Side-chain swaps in a nanobody against a YHS domain-containing protein

The target is a YHS domain-containing protein from Burkholderiaceae.

Target sequence: MARNQRDTPPLKDGEYWATCKERSPMAAILNGHGAVFPQSRMTVRDGWAYFMRDGKEVWRCNARYAAFNFTIQDA

Starting nanobody and first baseline, numbered sequentially: QVQLQESGGGLVQAGGSLRLSCAASGSTSSFFDVGWYRQAPGKQRELVAHSFPGGNPYYADSVKGRFTISRDNAKNTVYLQMNSLKPEDTAVYYCNAQEVSKDNGVVRYWGQGTQVTVSS

Predicted starting complex, target first:
């Protein structure tokens, strides 16, 4: 039986698409996700999530934050 | 503790220019985005300009073409170049920075503000 929010399996190292849950650029900026809006590629490695656009890192956060705050799909 | 300090505000005639600076000091791991906000008397604080790593900056419609945000990472300083100033730009200007970390997620810091007054 689950005792905390950590029952969800963590994201495995790998490549993903991360899509903002915010519906507008302004909402994404105010929540600190403006660099990702509306979506970006995301690489998970060693507890970090790296958000990439046009071959450049545009943002990063811990992988658990990413799994919780973005809509994630396998790339 | 991270502190942000704005400078460069003052009194300027309409049509003039000012350059605001926001210097970060204290223990930091990294800043990923930075922004400038403003608040006029009796009004809500509004976003003016926002800078993203690797992306194009965002500007409010009221300042597009007149204001430019820039960053000097070596100095941990963010700038707001304000040209063609109008009386409507009169406000206290605040800088804001986002810090991310592997353990703590996302934290935001605010400066204390610098007054900009544009006379007609």
């Amino acid at each position: 039986m689950a005792r905390n929010q950590r029952d969800t399996p963590p994201l495995k190292d790998g490549e993903y698409w991360a899509t903002c849950k915010e519906r507008s650029p302004m909402a994404a900026i105010l929540n600190g996700h403006g660099a990702v809006f509306p979506q970006s590629r995301m690489t998970v490695r060693d507890g970090w999530a790296y958000f990439m656009r046009d071959g450049k890192e545009v943002w990063r956060c811990n992988a658990r934050y990413a799994a919780f705050n973005f809509t994630i799909q396998d790339a | 503790q991270v502190q942000l300090q704005e400078s460069g505000g003052g009194l300027v005639q309409a049509g003039g220019s000012l350059r605001l600076s926001c210097a970060a000091s204290g223990s930091t791991s990294s800043f990923f985005d930075v922004g400038w906000y403003r608040q006029a008397p009796g009004k809500q604080r509004e976003l003016v300009a926002h800078s993203f790593p690797g992306g194009n900056p965002y500007y409010a419609d009221s300042v597009k073409g007149r204001f430019t945000i820039s960053r000097d990472n070596a100095k941990n300083t963010v700038y707001l170049q304000m040209n063609s100033l109008k009386p409507e730009d009169t406000a206290v200007y605040y800088c804001n920075a986002q810090e991310v970390s592997k353990d703590n997620g996302v934290v935001r810091y605010w400066g204390q503000g610098t007054q900009v007054t544009v006379s007609s």

Every structure and outcome here is a computational prediction, and none has been confirmed by experiment.

1. If we introduce F to W at position 52, S to R at 101 and N to H at 104, predicted binding loosens. In the baseline, F52 in CDR2 rests against target I29, G34 and A35, while CDR3 residues S101 and N104 only graze the target. Tryptophan may be too bulky for that patch, but the variant has no reliable pose to confirm this. The baseline stays.

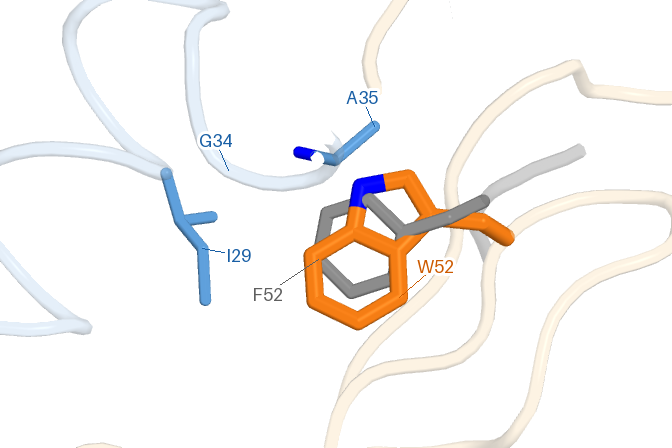
F to W at position 52 beside target I29, G34 and A35, with the old side chain gray, the new one orange and target residues blue. The close-ups each come from a single predicted structure, whose polar contacts are dashed; the text counts only contacts that most of the models share.

2. With H to P at position 50, V to L at 100 and R to Y at 108, modelled engagement of the target wanes. Baseline H50 contacts target I29, V100 contacts target W59, and R108 sits at the margin. Proline could distort the strand leading into CDR2, although the new contacts are uncertain. None of the swaps is kept.

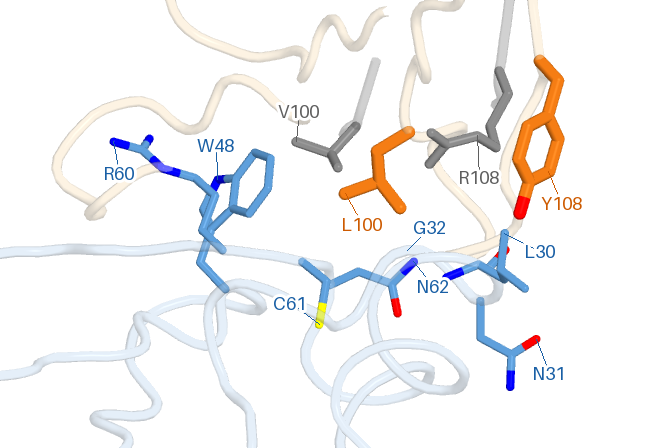
R to Y at position 108 and V to L at 100, overlaid on the baseline pose near target L30, G32, W48 and R60.

3. Swapping Y to W at position 58, S to V at 101 and R to E at 108 is likely very detrimental to binding, relative to the baseline. Y58 in CDR2 lies against M26 and I29 on a target helix. The larger ring may fit poorly there, or the charge reversal at 108 may matter, but the variant cannot be placed reliably. It is dropped.

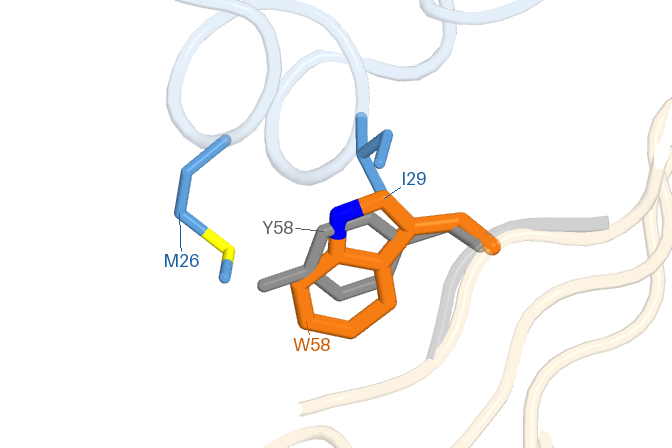
Y to W at position 58, overlaid on the baseline pose beside target M26 and I29.

4. If we introduce F to Y at position 52 and S to V at 101, we expect looser binding. Tyrosine adds a hydroxyl where F52 meets the nonpolar target patch of I29, G34 and A35, while valine removes one from CDR3. Burying an unpaired hydroxyl is costly, though without a dependable pose that explanation is a guess. The baseline holds.

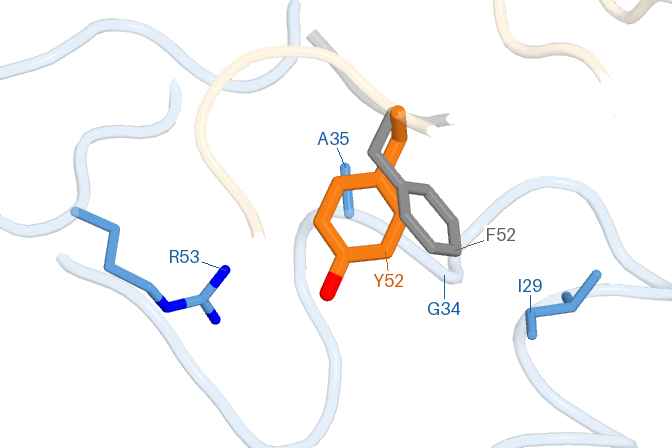
F to Y at position 52, with target I29, G34, A35 and R53.

5. For the variant with F to Y at position 32, Y to R at 58 and V to S at 100, predicted engagement weakens. Baseline F32 in CDR1 leans on target W59 and R60, V100 also meets W59, and Y58 covers the target helix. Each swap makes a hydrophobic contact more polar, which may explain why no clear pose emerges. We keep the starting design.

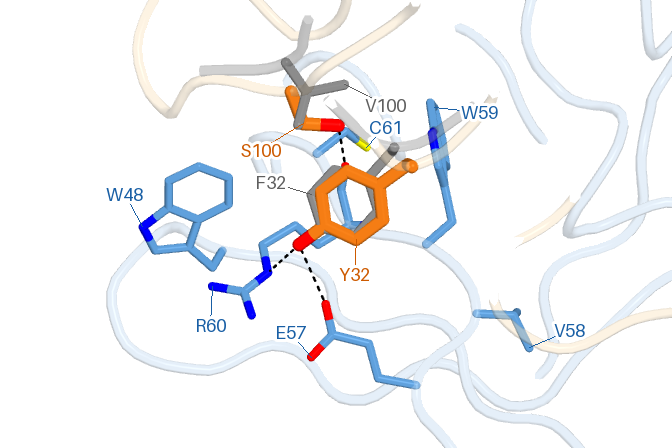
F to Y at position 32 and V to S at 100, around target V58, W59 and R60.

6. Swapping F to L at position 52, V to P at 100 and K to R at 102 is likely beneficial for binding. L52 keeps target I29 and G34 but releases A35, and P100 meets target R60 where valine met W59. R102, like lysine, contacts target G47 and W48 and hydrogen-bonds to the D46 backbone and N62. Binder P53 gains target V58, while binder Q98 loses target W59. These trades do not clearly explain the gain, though proline may stiffen CDR3 usefully. All three swaps enter the baseline.

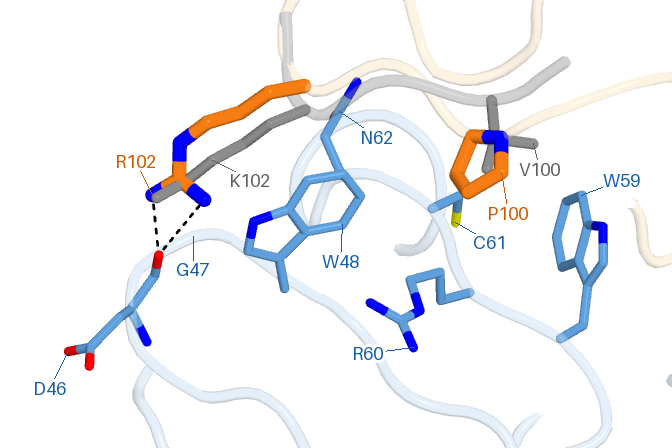
K to R at position 102 and V to P at 100, with target D46, W48, W59, R60 and N62.

7. If we introduce P to E at position 53, R to Y at 102 and G to R at 105, computed binding is far looser. Glutamate brings a charge to the contact with nonpolar target V58, tyrosine replaces the donor to the target D46 backbone, and arginine adds bulk near target C61, N62 and Y65. Any of these could contribute, and the pose is unresolved. The swaps are discarded.

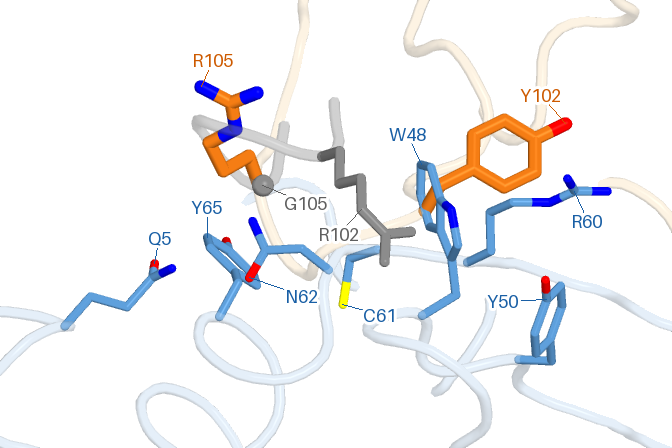
R to Y at position 102 and G to R at 105, overlaid on the baseline pose near target W48, N62 and Y65.

8. With F to W at position 32, G to V at 54 and R to W at 102, modelled engagement persists about unchanged. Position 32 makes no lasting contact either way. V54 reaches target K56 and V58. W102 gives up the bond to target D46 but lies against G47, W48 and N62, and binder L52 loses target I29. Gains and losses plausibly cancel, and the baseline stays.

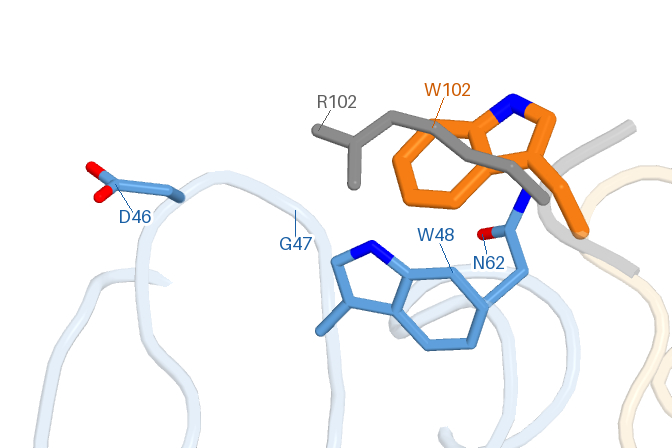
R to W at position 102, with target D46, G47, W48 and N62.

9. Swapping F to S at position 32 and Y to L at 58 is likely very detrimental to binding. Baseline F32 has no stable target contact, so suspicion falls on losing the ring over target M26 and I29. F32 could still support the binder's own loops, and no trustworthy pose settles the question. Neither swap is kept.

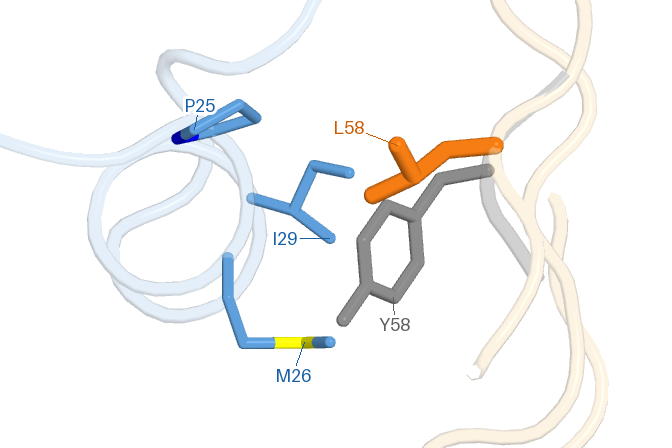
Y to L at position 58, with target P25, M26 and I29.

10. If we introduce F to Y at position 32, Y to I at 58 and S to F at 101, we expect looser binding. The ring against the target helix again becomes aliphatic, and a large side chain replaces a serine close to target W48 and N62. Lost coverage and crowding are both possible, but the placement is uncertain. The baseline remains variant 6.

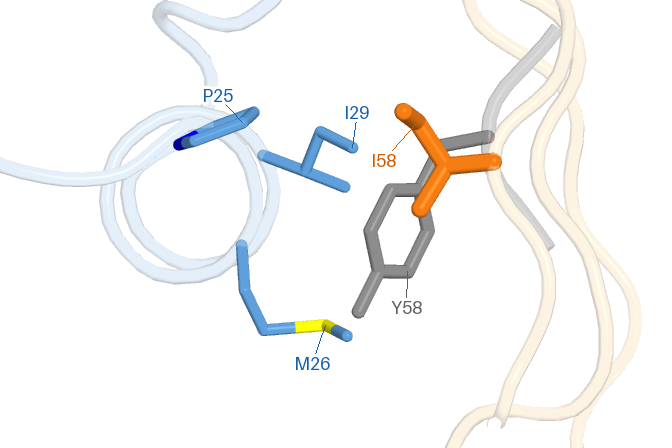
Y to I at position 58, beside target P25, M26 and I29.

11. For the variant with F to I at position 31, D to N at 33 and P to A at 53, predicted engagement intensifies. In CDR1, F31 has no consistent contact, whereas I31 settles against target E57 and W59. N33 stays peripheral and A53 retains target V58. Elsewhere, binder Y58 gains target P25, P100 gains target W59, and Q98 bonds to the target I29 backbone. Better coverage of the target strand may underlie the gain. All three swaps carry forward.

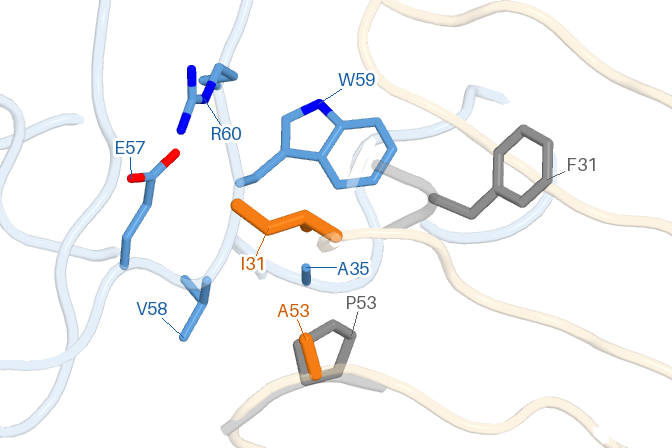
F to I at position 31 and P to A at 53, with target E57, V58 and W59.

12. Swapping G to D at position 54, D to S at 103 and N to G at 104 is likely beneficial for binding. D54 forms a salt bridge with target R53, which glycine only brushes. S103 remains marginal, but G104 and the unchanged S101 now make backbone-to-backbone hydrogen bonds with target N62. Glycine may let CDR3 turn closer to this strand, although its share cannot be separated from the salt bridge. This becomes the baseline.

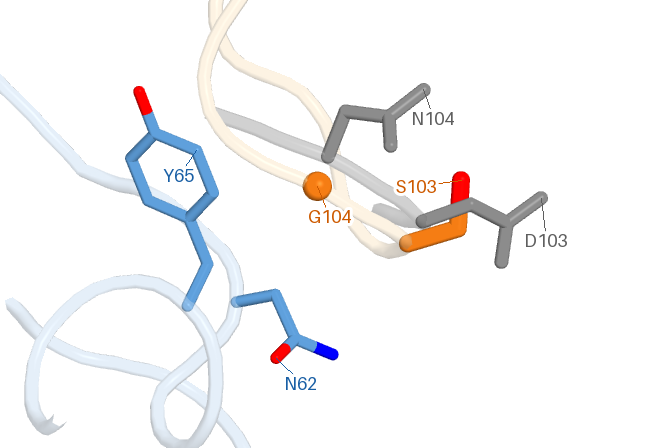
N to G at position 104 and D to S at 103, with target N62 and Y65.

13. If we introduce F to V at position 32, G to D at 104 and R to L at 108, predicted binding is much looser. Position 32 stays peripheral, D104 loses the backbone bond to target N62, and L108 cannot replace arginine's bond to the target L30 backbone. The pose shifts, pulling binder Y37 off target L30 and binder I31 and A53 off target V58. New CDR2 contacts with target P25, G34 and V36 apparently fail to compensate. The variant is dropped.

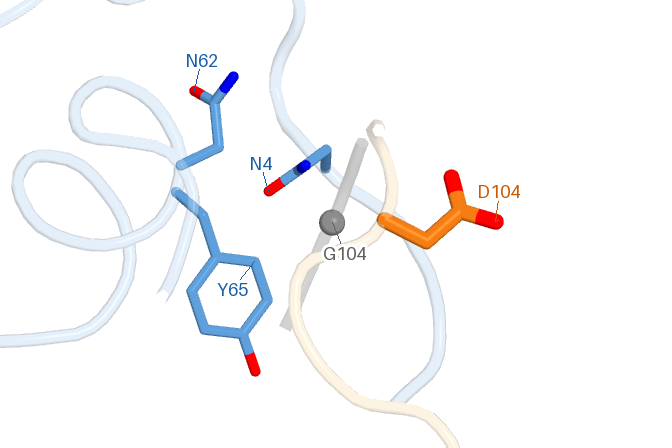
G to D at position 104, with target N4, N62 and Y65.

14. With I to R at position 31 and R to W at 102, modelled engagement wanes sharply. I31 covers target E57, V58 and W59, whereas R31 puts a positive charge near target R60. W102 loses the bond to target D46, and binder S101 and G104 lose theirs to target N62. Since variant 8 tolerates W102, repulsion at 31 is a reasonable suspect, though the backgrounds differ. The baseline holds.

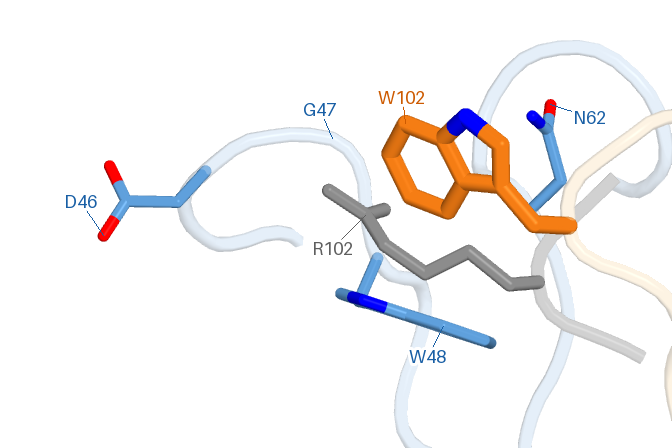
R to W at position 102, beside target D46, G47, W48 and N62.

15. Swapping S to P at position 101, G to R at 104 and V to S at 106 is likely very detrimental to binding. Baseline S101 and G104 pair with the target N62 backbone, and V106 contacts target G32 and W59. Proline lacks an amide hydrogen, arginine restricts the backbone more than glycine, and serine offers less nonpolar surface. All could unsettle CDR3, but no reliable pose shows how. None is kept.

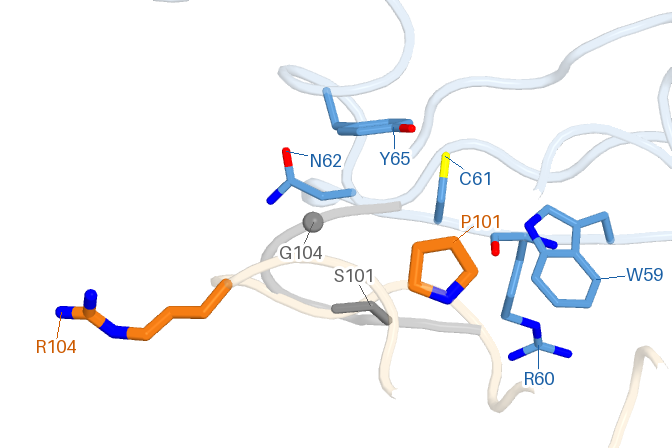
S to P at position 101 and G to R at 104, overlaid on the baseline pose near target W59, N62 and Y65.

16. If we introduce Y to F at position 58 and E to I at 99, we expect tighter binding. F58 covers target P25, M26 and I29 just as tyrosine does, and position 99 only skims target W59 before and after. Binder I31 loses target V58. The contacts do not explain the gain, though reduced polarity may ease burial. Both swaps join the baseline.

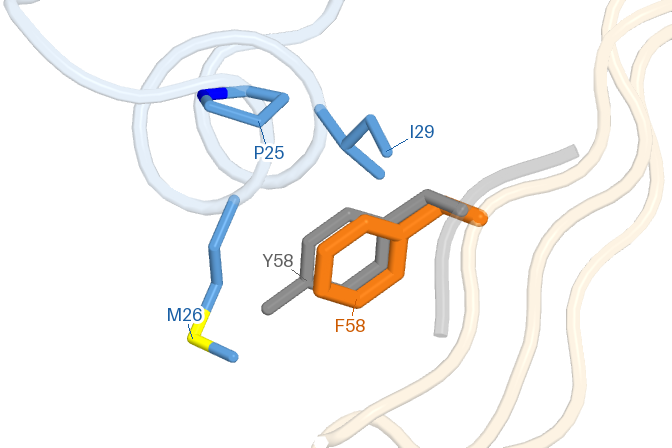
Y to F at position 58, with target P25, M26 and I29.

17. For the variant with F to I at position 58, I to M at 99 and G to Y at 104, predicted engagement wanes. I58 meets the same helix residues, M99 remains marginal, and Y104 preserves the backbone bond to target N62. Binder L47 moves from target I29 to M26. So little changes that the cause is unclear, though a flat ring at 58 may fit more closely. The baseline stays.

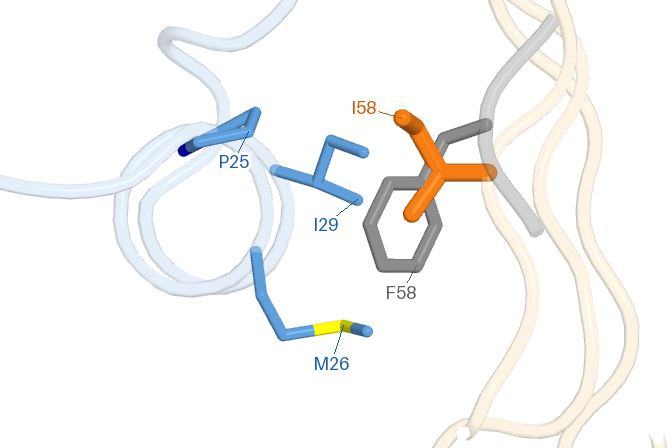
F to I at position 58, with target P25, M26 and I29.

18. Swapping Q to E at position 98, G to V at 104 and V to N at 106 is likely detrimental to binding. E98 bonds to target W59 instead of the I29 backbone, and V104 loses the bond to target N62. N106 leaves target G32 and W59 for C61 and the R60 backbone. Binder F32 replaces I31 on the target strand, and F58 loses target P25. The new contacts seem not to repay the losses, and the swaps are discarded.

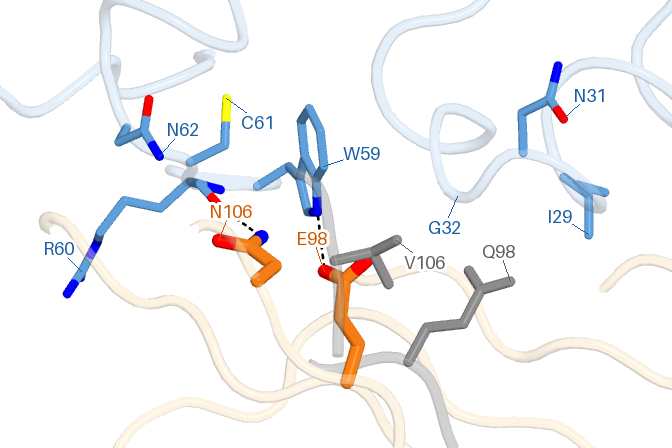
V to N at position 106 and Q to E at 98, with target I29, G32, W59, R60 and C61.

The best design is variant 16, which accumulates the swaps from variants 6, 11, 12 and 16. It is predicted to bind far better than the start, and its interface is modelled with confidence.

Final sequence: QVQLQESGGGLVQAGGSLRLSCAASGSTSSIFNVGWYRQAPGKQRELVAHSLADGNPFYADSVKGRFTISRDNAKNTVYLQMNSLKPEDTAVYYCNAQIPSRSGGVVRYWGQGTQVTVSS

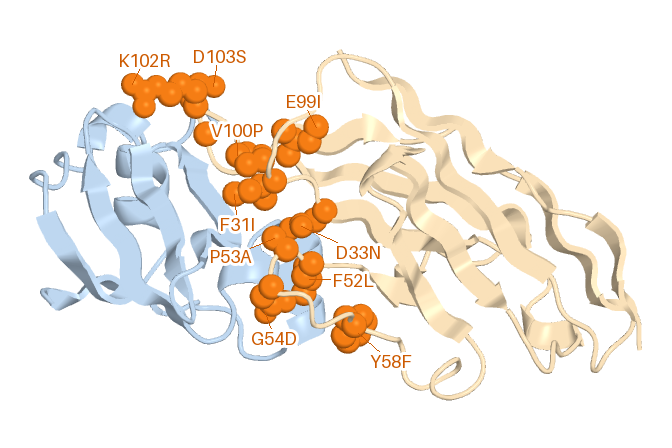
The whole final complex, with the target pale blue, the binder pale orange and side chains that differ from the start as orange spheres.

The predictions favor a binder that covers two largely nonpolar target surfaces. Around the target helix bearing P25, M26, I29 and L30, binder Y37, L47, H50, L52 and F58 supply the packing, while Q98 and R108 hydrogen-bond to the target backbone. The favored designs carry leucine at 52 and a six-membered aromatic ring at 58. Along the target strand from E57 to R60, they use compact hydrophobic side chains at binder I31, A53, P100 and V106.

The predictions also favor polar anchors around that packing. These are an acid at binder 54 facing target R53, a long side chain such as R102 lying across target W48, and a CDR3 backbone paired with target N62, with small residues at 101, 104 and 105.

Designs are predicted to fare worse with a positive charge at binder 31, a charge at 53, larger rings at 52, or tryptophan or nonaromatic residues at 58. The same holds for polar residues at 100 or 106 and for the tested replacements of S101, G104 and R108. Because every variant combines swaps, each single-position preference remains an inference.